User: My target is the nucleoside triphosphatase YtkD from Domibacillus, or possibly one domain of it, and the binder is a 68-residue minibinder.

Target sequence: MTFEKGAFGQKPSHVLVLCRKEQAWLLTKHKVRGLECPGGKIEPGEALEAAARREVAEETGAVVSGLHFIGEYYVHVPEMPFLKAVFFAQVTDIEKKDDYLETDGPYIEIEDLLHVRFRDNYSFLMKDDMIALALSEVKRKGLVG

Starting binder: MKTYTFKDFKEFIEEIIKNPKKGGLFGLAAFEHILDNSDFTDKEKEEAYKEIAEYIKLVMKYEAEQAQ

Backbone model:
């Protein structure tokens, strides 16, 4: 994982968004995996920041009021490795939606995400140590207290 | 575009278990990618999630032993 944009010399294909609403984390309830950060595949011709805002809105109904690049995460997988762009978002106004697609909508986590991400109701994706690195960078940048 | 089989998943998880990474639990999104681009049956998906959970436990146990 790197905190420098473009360090891998390729464009990200996916986004992951650490969402902060007031003094809580905003997650989505993935129907199969459990609680996780909003994210997903960037659509053809879509800018990174547009994908981040779109995924947050689709999976939680939240409106992004501030968006900050955190880093890039290279995922090694047989034959199809890919790059995730990691953002931090300040969010406001969570609008209730009829359909959150692959998720059951927003979840507000008031506890320390660094520790609670290992609970059984959390997606295995949240147990990845890149989450800890991203949270450390968010704190280093002064984006949370 | 690759479609992963359950055999591909088993081979992948067996390979990464042979070489547990020092310094953390990384790359779990590889499992998401495999599952999202797979031909798994519902039973194979259930088994895959169990194996992912066991892999995570194994890596965490390895890291705890190395910190002693």
């Amino acid at each position: 994982m790197t905190f420098e944009k473009g360090a891998f010399g390729q464009k990200p294909s996916h986004v992951l968004v650490l969402c902060r609403k007031e003094q809580a984390w905003l997650l989505t309830k993935h129907k199969v995996r459990g609680l996780e950060c909003p994210g997903g595949k960037i659509e053809p011709g879509e800018a990174l920041e547009a994908a981040a805002r779109r995924e947050v809105a689709e999976e939680t109904g939240a409106v992004v009021s501030g968006l900050h690049f955190i880093g890039e995460y290279y995922v090694h997988v047989p034959e199809m490795p890919f790059l995730k762009a990691v953002f931090f978002a300040q969010v406001t106004d969570i609008e209730k939606k009829d359909d959150y697609l692959e998720t059951d909508g927003p979840y507000i986590e008031i506890e320390d995400l660094l520790h609670v991400r290992f609970r059984d109701n959390y997606s295995f994706l949240m147990k990845d140590d890149m989450i800890a690195l991203a949270l450390s960078e968010v704190k280093r940048k002064g984006l949370v207290g | 575009m690759k479609t992963y089989t359950f055999k591909d998943f088993k081979e992948f998880i067996e390979e990464i278990i042979k070489n547990p990474k020092k310094g953390g639990l990384f790359g779990l999104a590889a499992f998401e990618h495999i599952l999202d681009n797979s031909d798994f049956t519902d039973k194979e998906k259930e088994e895959a999630y169990k194996e992912i959970a066991e892999y995570i436990k194994l890596v965490m146990k390895y890291e705890a032993e190395q910190a002693q």

What is the site like?

Expert: It combines the target's strand and loop residues from Tyr73 to Lys84, a largely helical stretch from Phe118 to Asp129, and the loop residues Val32 and Arg33. All the structures and binding effects here come from computation rather than measurement.

User: Does Phe12Ile/Leu28Phe make this a weaker binder of the target?

Expert: Yes, it is predicted to be far weaker, so the starting binder remains the working design. In helix 1, Ile12 gives up the contact Phe12 has with target Pro78. In helix 2, Leu28 lies against target Phe124, Lys127 and Asp128, but the bulkier Phe28 misses Phe124. Binder Leu25 also loses its hydrogen bonds to target Asp129, suggesting that the ring displaces the neighbouring loop.

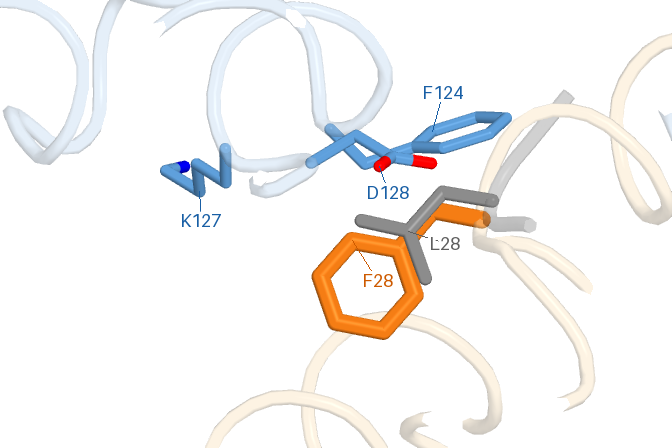
Leu28Phe beside target Phe124, Lys127 and Asp128, with the old side chain gray, the new one orange and target residues blue. Each close-up shows one of several predicted models, with close polar atoms joined by dashes; the text counts only contacts that most of the models share.

User: Is Glu32Gln/Glu51Met likely to make the binder stickier?

Expert: Yes, it is predicted to be stickier, and both substitutions enter the working design. In helix 2, Glu32 forms salt bridges with target Arg33 and Lys84, whereas Gln32 hydrogen-bonds to Arg33. Binder His33 gains a hydrogen bond to the backbone of target Met80. A neutral amide may be cheaper to bury than a charge, though Met51 in helix 3 could contribute without touching the target.

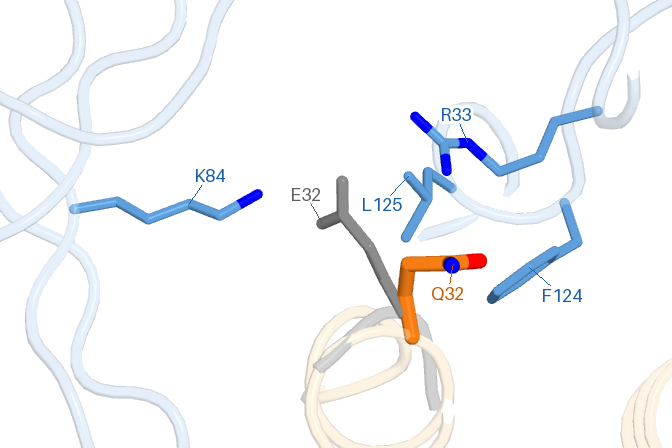
Glu32Gln with target Arg33, Lys84, Phe124 and Leu125.

User: Is complex formation favoured or disfavoured by Leu28Val/Ala29Val/Gln32Tyr?

Expert: Strongly disfavoured in the prediction, so the working design stands. Before the change, these helix 2 residues meet target Phe124, Val75 and Arg33, respectively. The mutant has no reliable placement, so its contacts cannot be read. Valine branches close to the backbone and may fit this helix poorly.

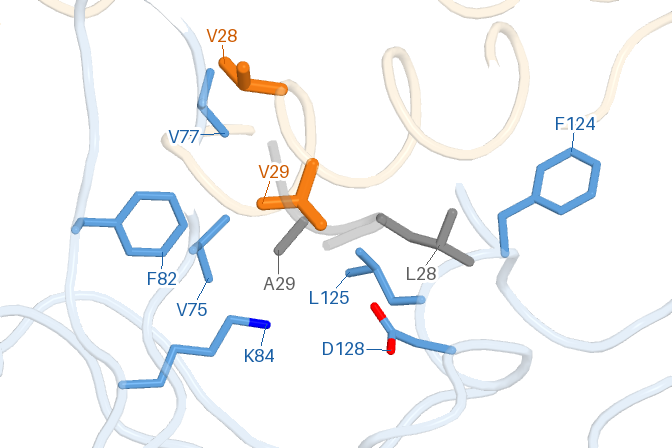
Ala29Val and Leu28Val near target Val75, Val77, Phe124 and Asp128.

User: What happens to binding if we go with Gly23Asn/Phe40Met/Glu63Arg?

Expert: Predicted binding improves, and all three are carried forward. Glu63 in helix 3 sits near the like-charged target Asp129, and Arg63 replaces that repulsion with a salt bridge. Binder Gln32 also picks up target Phe124. Neither Asn23 in helix 1 nor Met40 in a loop holds a steady target contact, so the charge reversal is the likeliest explanation, although it is not isolated.

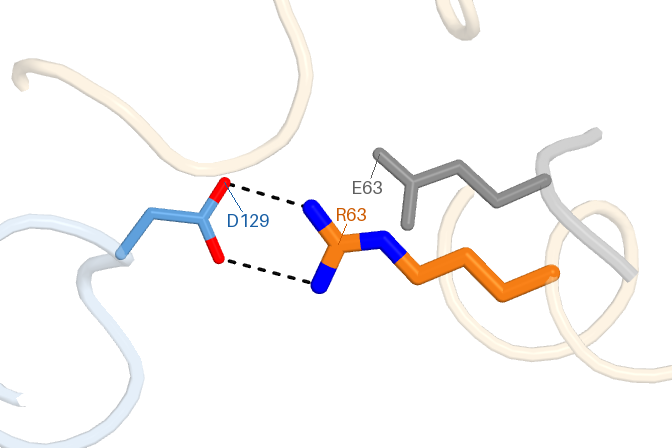
Glu63Arg beside target Asp129.

User: Does Tyr4Val/His33Leu weaken binding?

Expert: Yes, predicted binding is weaker, and the mutant is set aside. Tyr4, near the binder's N-terminus, hydrogen-bonds to the backbone of target Pro78 and rests on Met80; Val4 does neither. In helix 2, Leu33 still covers target Val77 and Phe82 but cannot make the histidine's hydrogen bond to Met80. The grip on this target loop appears to loosen.

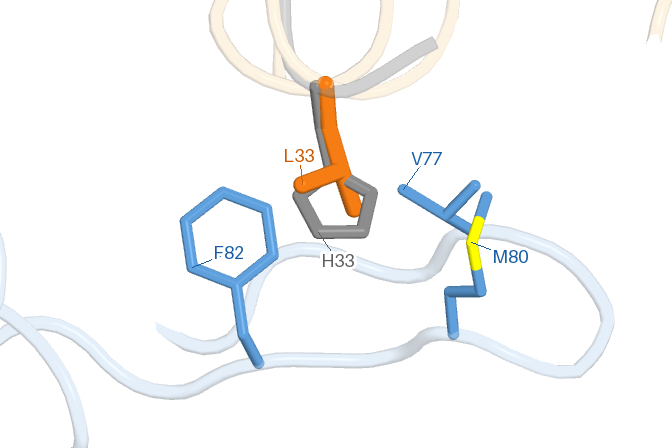
His33Leu among target Val77, Met80 and Phe82.

User: Is Ile16Ala/Pro20Tyr/Phe26Asn likely to make it stickier?

Expert: Yes, the prediction is a stickier binder, and this becomes the working design. The loop residue Phe26 lies against target Asp129, Met130 and Leu133, while Asn26 only grazes Tyr73, Asp128 and Asp129. Positions 16 and 20 in helix 1 have no lasting target contact before or after. The contacts do not explain the gain, which might come from the binder's own folding.

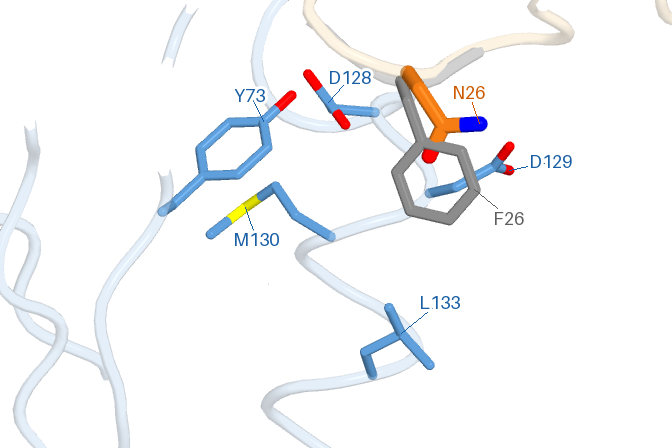
Phe26Asn with target Tyr73, Asp128, Asp129, Met130 and Leu133.

User: Does Leu25Pro/Leu28Val/Ala30Asp favour or disfavour the complex?

Expert: It is predicted to disfavour it heavily and is dropped. No dependable binding arrangement emerges. In the working design, Leu25 touches target Phe118 and hydrogen-bonds through its backbone to Asp129, and proline lacks the amide hydrogen such bonding can require. The mutant also shortens Leu28 and puts a charge where Ala30 meets the hydrophobic target Val77, so several causes are plausible.

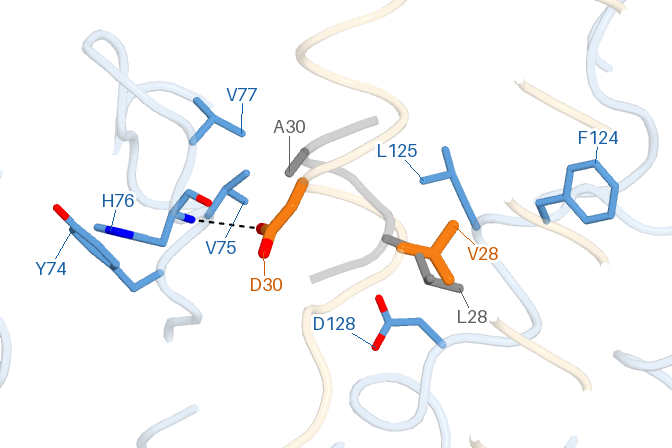
Leu28Val and Ala30Asp near target Val75, His76, Val77 and Phe124.

User: What happens with Ala30Ile/Phe31Met/Met60Phe?

Expert: Predicted binding gets much weaker, so nothing is kept. In helix 2, Ile30 meets target Val75 and His76 instead of Val77, and Met31 only brushes Phe124, which Phe31 rests against. Phe60 in helix 3 retains target Phe118. Binder Lys2 and Tyr4 lose their polar links to target Glu79 and Pro78, perhaps because extra bulk at position 30 shifts the fit.

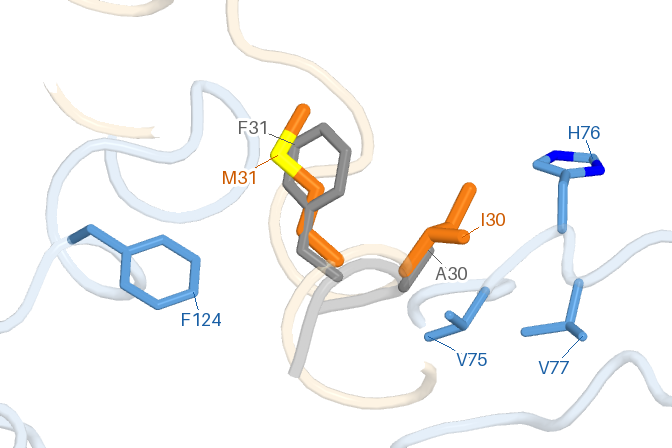
Ala30Ile and Phe31Met with target Val75, His76, Val77 and Phe124.

User: Does Tyr4Val/Ile52Val/Ile56Glu make it a weaker binder?

Expert: Yes, far weaker by prediction, and the working design stays. Val4 touches target Met80 but lacks the hydrogen bond to Pro78. In helix 3, Val52 and Glu56 both still reach target Phe124, and Glu56 forms a salt bridge with Lys127. That pairing may not repay the cost of thinner hydrophobic cover and a charge beside the aromatic ring.

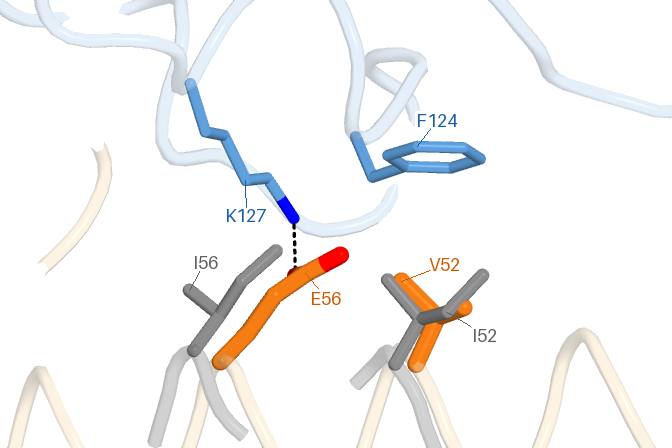
Ile56Glu and Ile52Val beside target Phe124 and Lys127.

User: Is Leu25Tyr/Ile52Phe likely to make the binder stickier?

Expert: No, likely far less sticky, and it is not adopted. Tyr25 touches target Phe118, Lys127 and Asp128, but the backbone hydrogen bonds to Asp129 disappear. Phe52 keeps the contact with target Phe124 while binder Phe31 loses it, so the added rings may crowd a patch that is already filled.

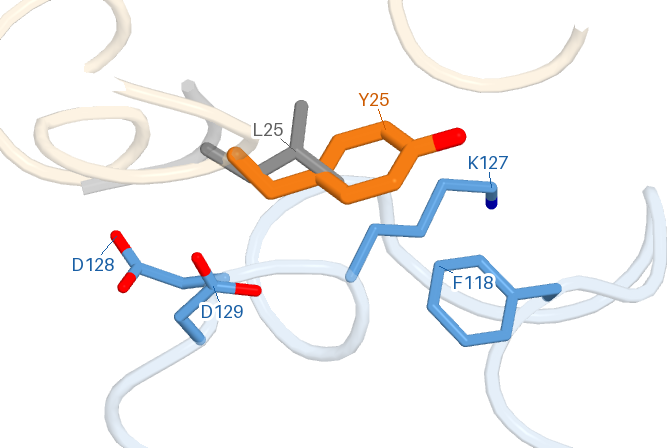
Leu25Tyr with target Phe118, Lys127, Asp128 and Asp129.

User: Is complex formation favoured or disfavoured by Asn26Phe/His33Met/Tyr49Glu?

Expert: Neither; it is predicted to be about the same, so the working design is retained. Phe26 regains target Asp129, Met130 and Leu133 and adds Tyr73. Met33 keeps target Val77 and Phe82 without the hydrogen bond to Met80. In helix 3, Tyr49 spans target Val32, Arg33 and Phe124, whereas Glu49 hardly reaches Val32. Gains and losses may cancel, or each may be small.

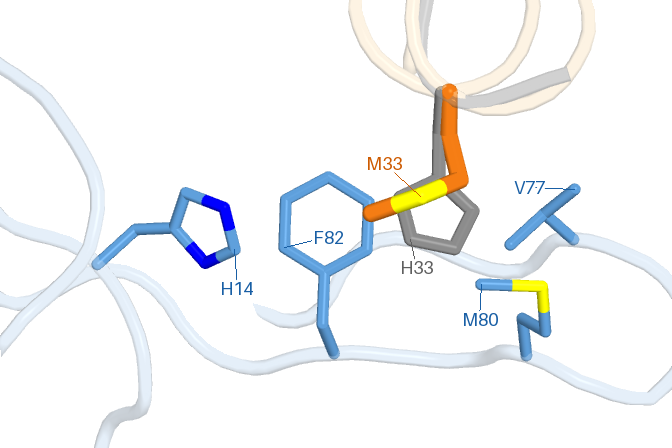
His33Met with target His14, Val77, Met80 and Phe82.

User: What happens if we go with Leu25Phe/Gln32Glu/His33Tyr?

Expert: Binding is expected to weaken, so we pass over it. Phe25 leaves target Phe118 for Tyr73, Asp129 and Met130, and the backbone bonds to Asp129 pass to binder Asn26, suggesting that the loop slips. Tyr33 touches target Met80 without hydrogen-bonding to it. Glu32 restores the salt bridges to target Arg33 and Lys84, yet the mutant still falls behind.

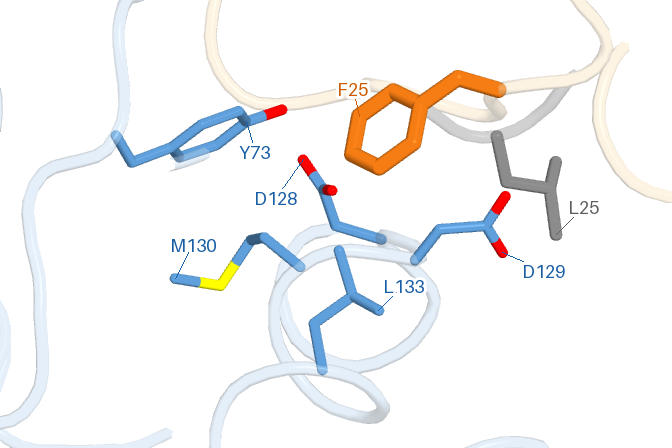
Leu25Phe near target Tyr73, Asp129 and Met130, with the old binder overlaid on the new pose.

User: Does Tyr4Gln/Ala30Asp/Tyr49Leu weaken binding?

Expert: Yes, modelled binding is weaker, and none is carried forward. Gln4 keeps target Met80 but loses the bond to Pro78. Asp30 adds contacts with target Val75 and His76, including a hydrogen bond to the latter's backbone. Leu49 keeps target Phe124 but releases Val32 and Arg33. Binder Phe31 and Ile56 come away from Phe124, which may outweigh the new bond.

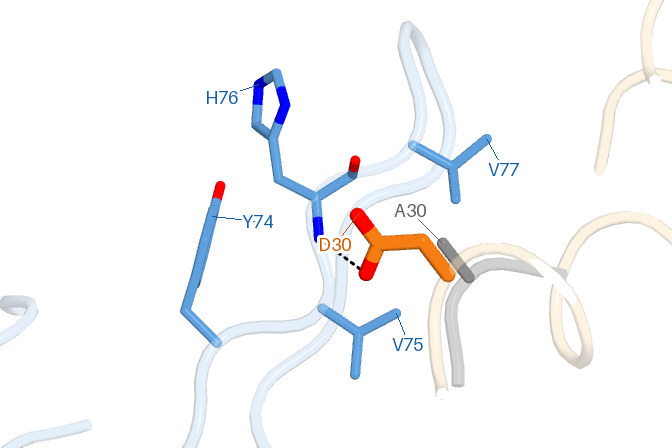
Ala30Asp with target Tyr74, Val75, His76 and Val77.

User: Is Lys2Arg/Leu28Asn likely to make it stickier?

Expert: No, likely less sticky, leaving the working design as it is. At the N-terminus, Arg2 preserves the lysine's salt bridge with target Glu79. Asn28 hydrogen-bonds to the backbone of target Phe124 but loses Lys127, and binder Leu25, Ala30 and His33 each shed an interaction. Since the change at position 2 is conservative, losing the hydrophobic leucine is the more probable cause.

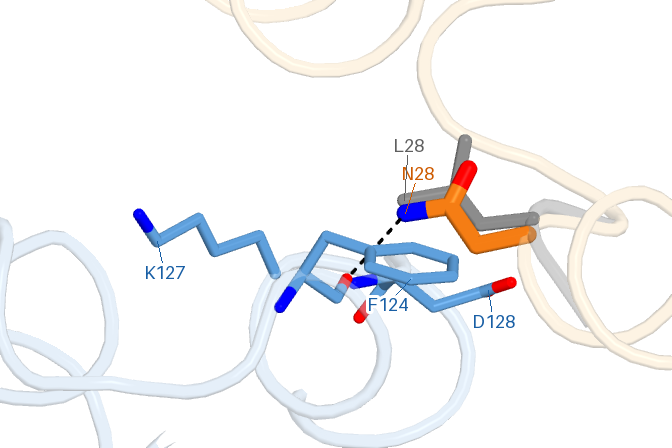
Leu28Asn with target Phe124, Lys127 and Asp128.

User: Is the complex favoured or disfavoured by Leu25Ser/Leu28Ala?

Expert: Sharply disfavoured in the model, so both leucines stay. Ser25 trades target Phe118 and Asp129 for a hydrogen bond to the backbone of Lys127. Ala28 keeps target Phe124 and Asp128 and reaches Leu125, but loses Lys127. With larger residues also faring poorly in other mutants, leucine's size and shape appear to suit both positions.

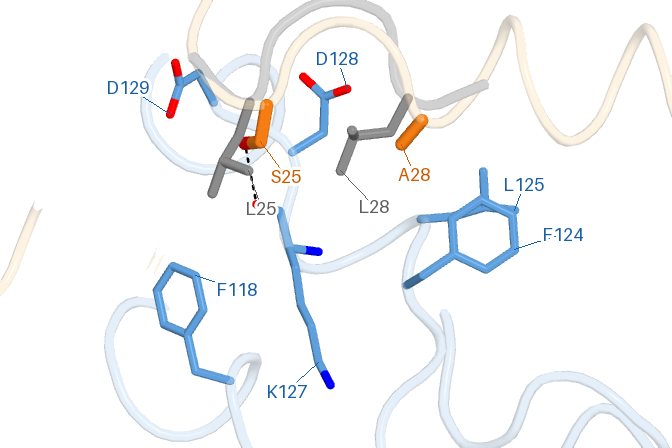
Leu28Ala and Leu25Ser near target Phe118, Phe124, Lys127 and Asp129.

User: What happens with Phe12Tyr/Met60Trp/Arg63Lys?

Expert: Predicted binding gets weaker, and the mutant is not kept. Tyr12 holds on to target Pro78 and adds a hydrogen bond to the His76 backbone, while Trp60 still meets target Phe118. Lys63, although positive, loses the salt bridge to target Asp129. Arginine's longer reach may matter, though the bulk of Trp60 could also contribute.

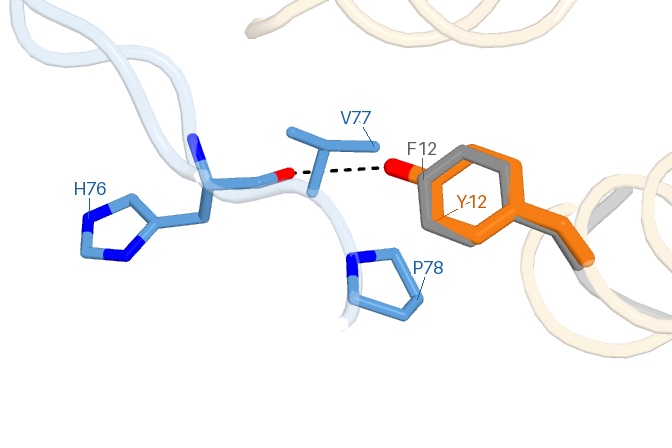
Phe12Tyr with target His76, Val77 and Pro78.

User: Does Lys2Met/Gly24Asp make it a weaker binder?

Expert: No, predicted binding is essentially unchanged, and the working design stands. Met2 touches target Glu79 without a salt bridge, and loop position 24 only skims target Asp129 as either residue. Binder Met1 and His33 lose their links to target Met80, and Leu25 leaves Phe118. These interactions, like the salt bridge, seem dispensable in this setting.

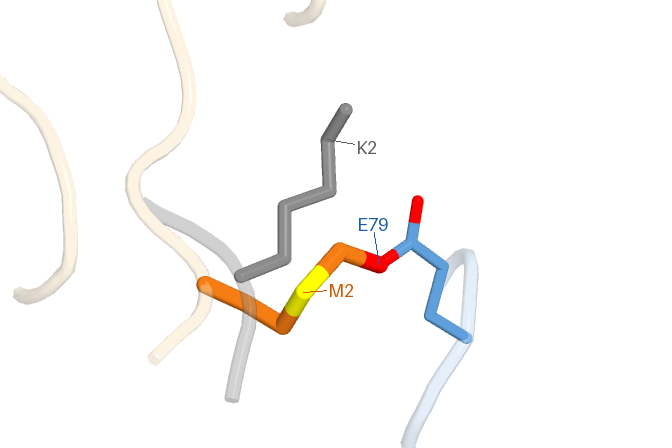
Lys2Met beside target Glu79.

User: Which design is best overall?

Expert: The one carrying Ile16Ala/Pro20Tyr/Gly23Asn/Phe26Asn/Glu32Gln/Phe40Met/Glu51Met/Glu63Arg. It is predicted to bind far better than the starting binder, with a confidently modelled interface.

Final binder: MKTYTFKDFKEFIEEAIKNYKKNGLNGLAAFQHILDNSDMTDKEKEEAYKMIAEYIKLVMKYRAEQAQ

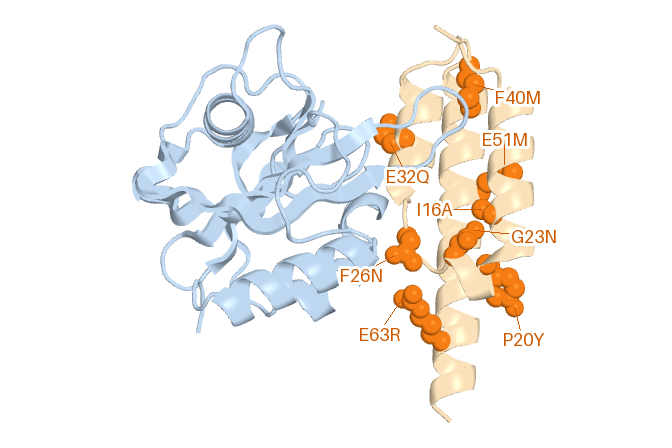
The whole final complex, with the target pale blue, the binder pale orange and side chains that differ from the start as orange spheres.

User: So what does this target want from a binder?

Expert: The predictions favour hydrophobic cover for target Phe124, supplied by binder Leu28, Phe31, Tyr49, Ile52 and Ile56. They favour leucine at binder position 25, with its backbone bonded to target Asp129, and arginine at 63 to pair with that same aspartate.

Across the site, they favour small alanines at binder positions 29 and 30 against target Val75 and Val77, with aromatic Tyr4 and Phe12 holding Pro78. Neutral Gln32 suits target Arg33, and His33 fits against Val77 and Phe82. Binder positions 2, 24 and 26 look more tolerant.

Because the substitutions come in groups, individual roles remain inferences. Still, the predictions argue against replacing Leu25 or Leu28, enlarging Ala30, putting acids at 56 or 63, and giving up well-fitted hydrophobic packing for an extra polar bond.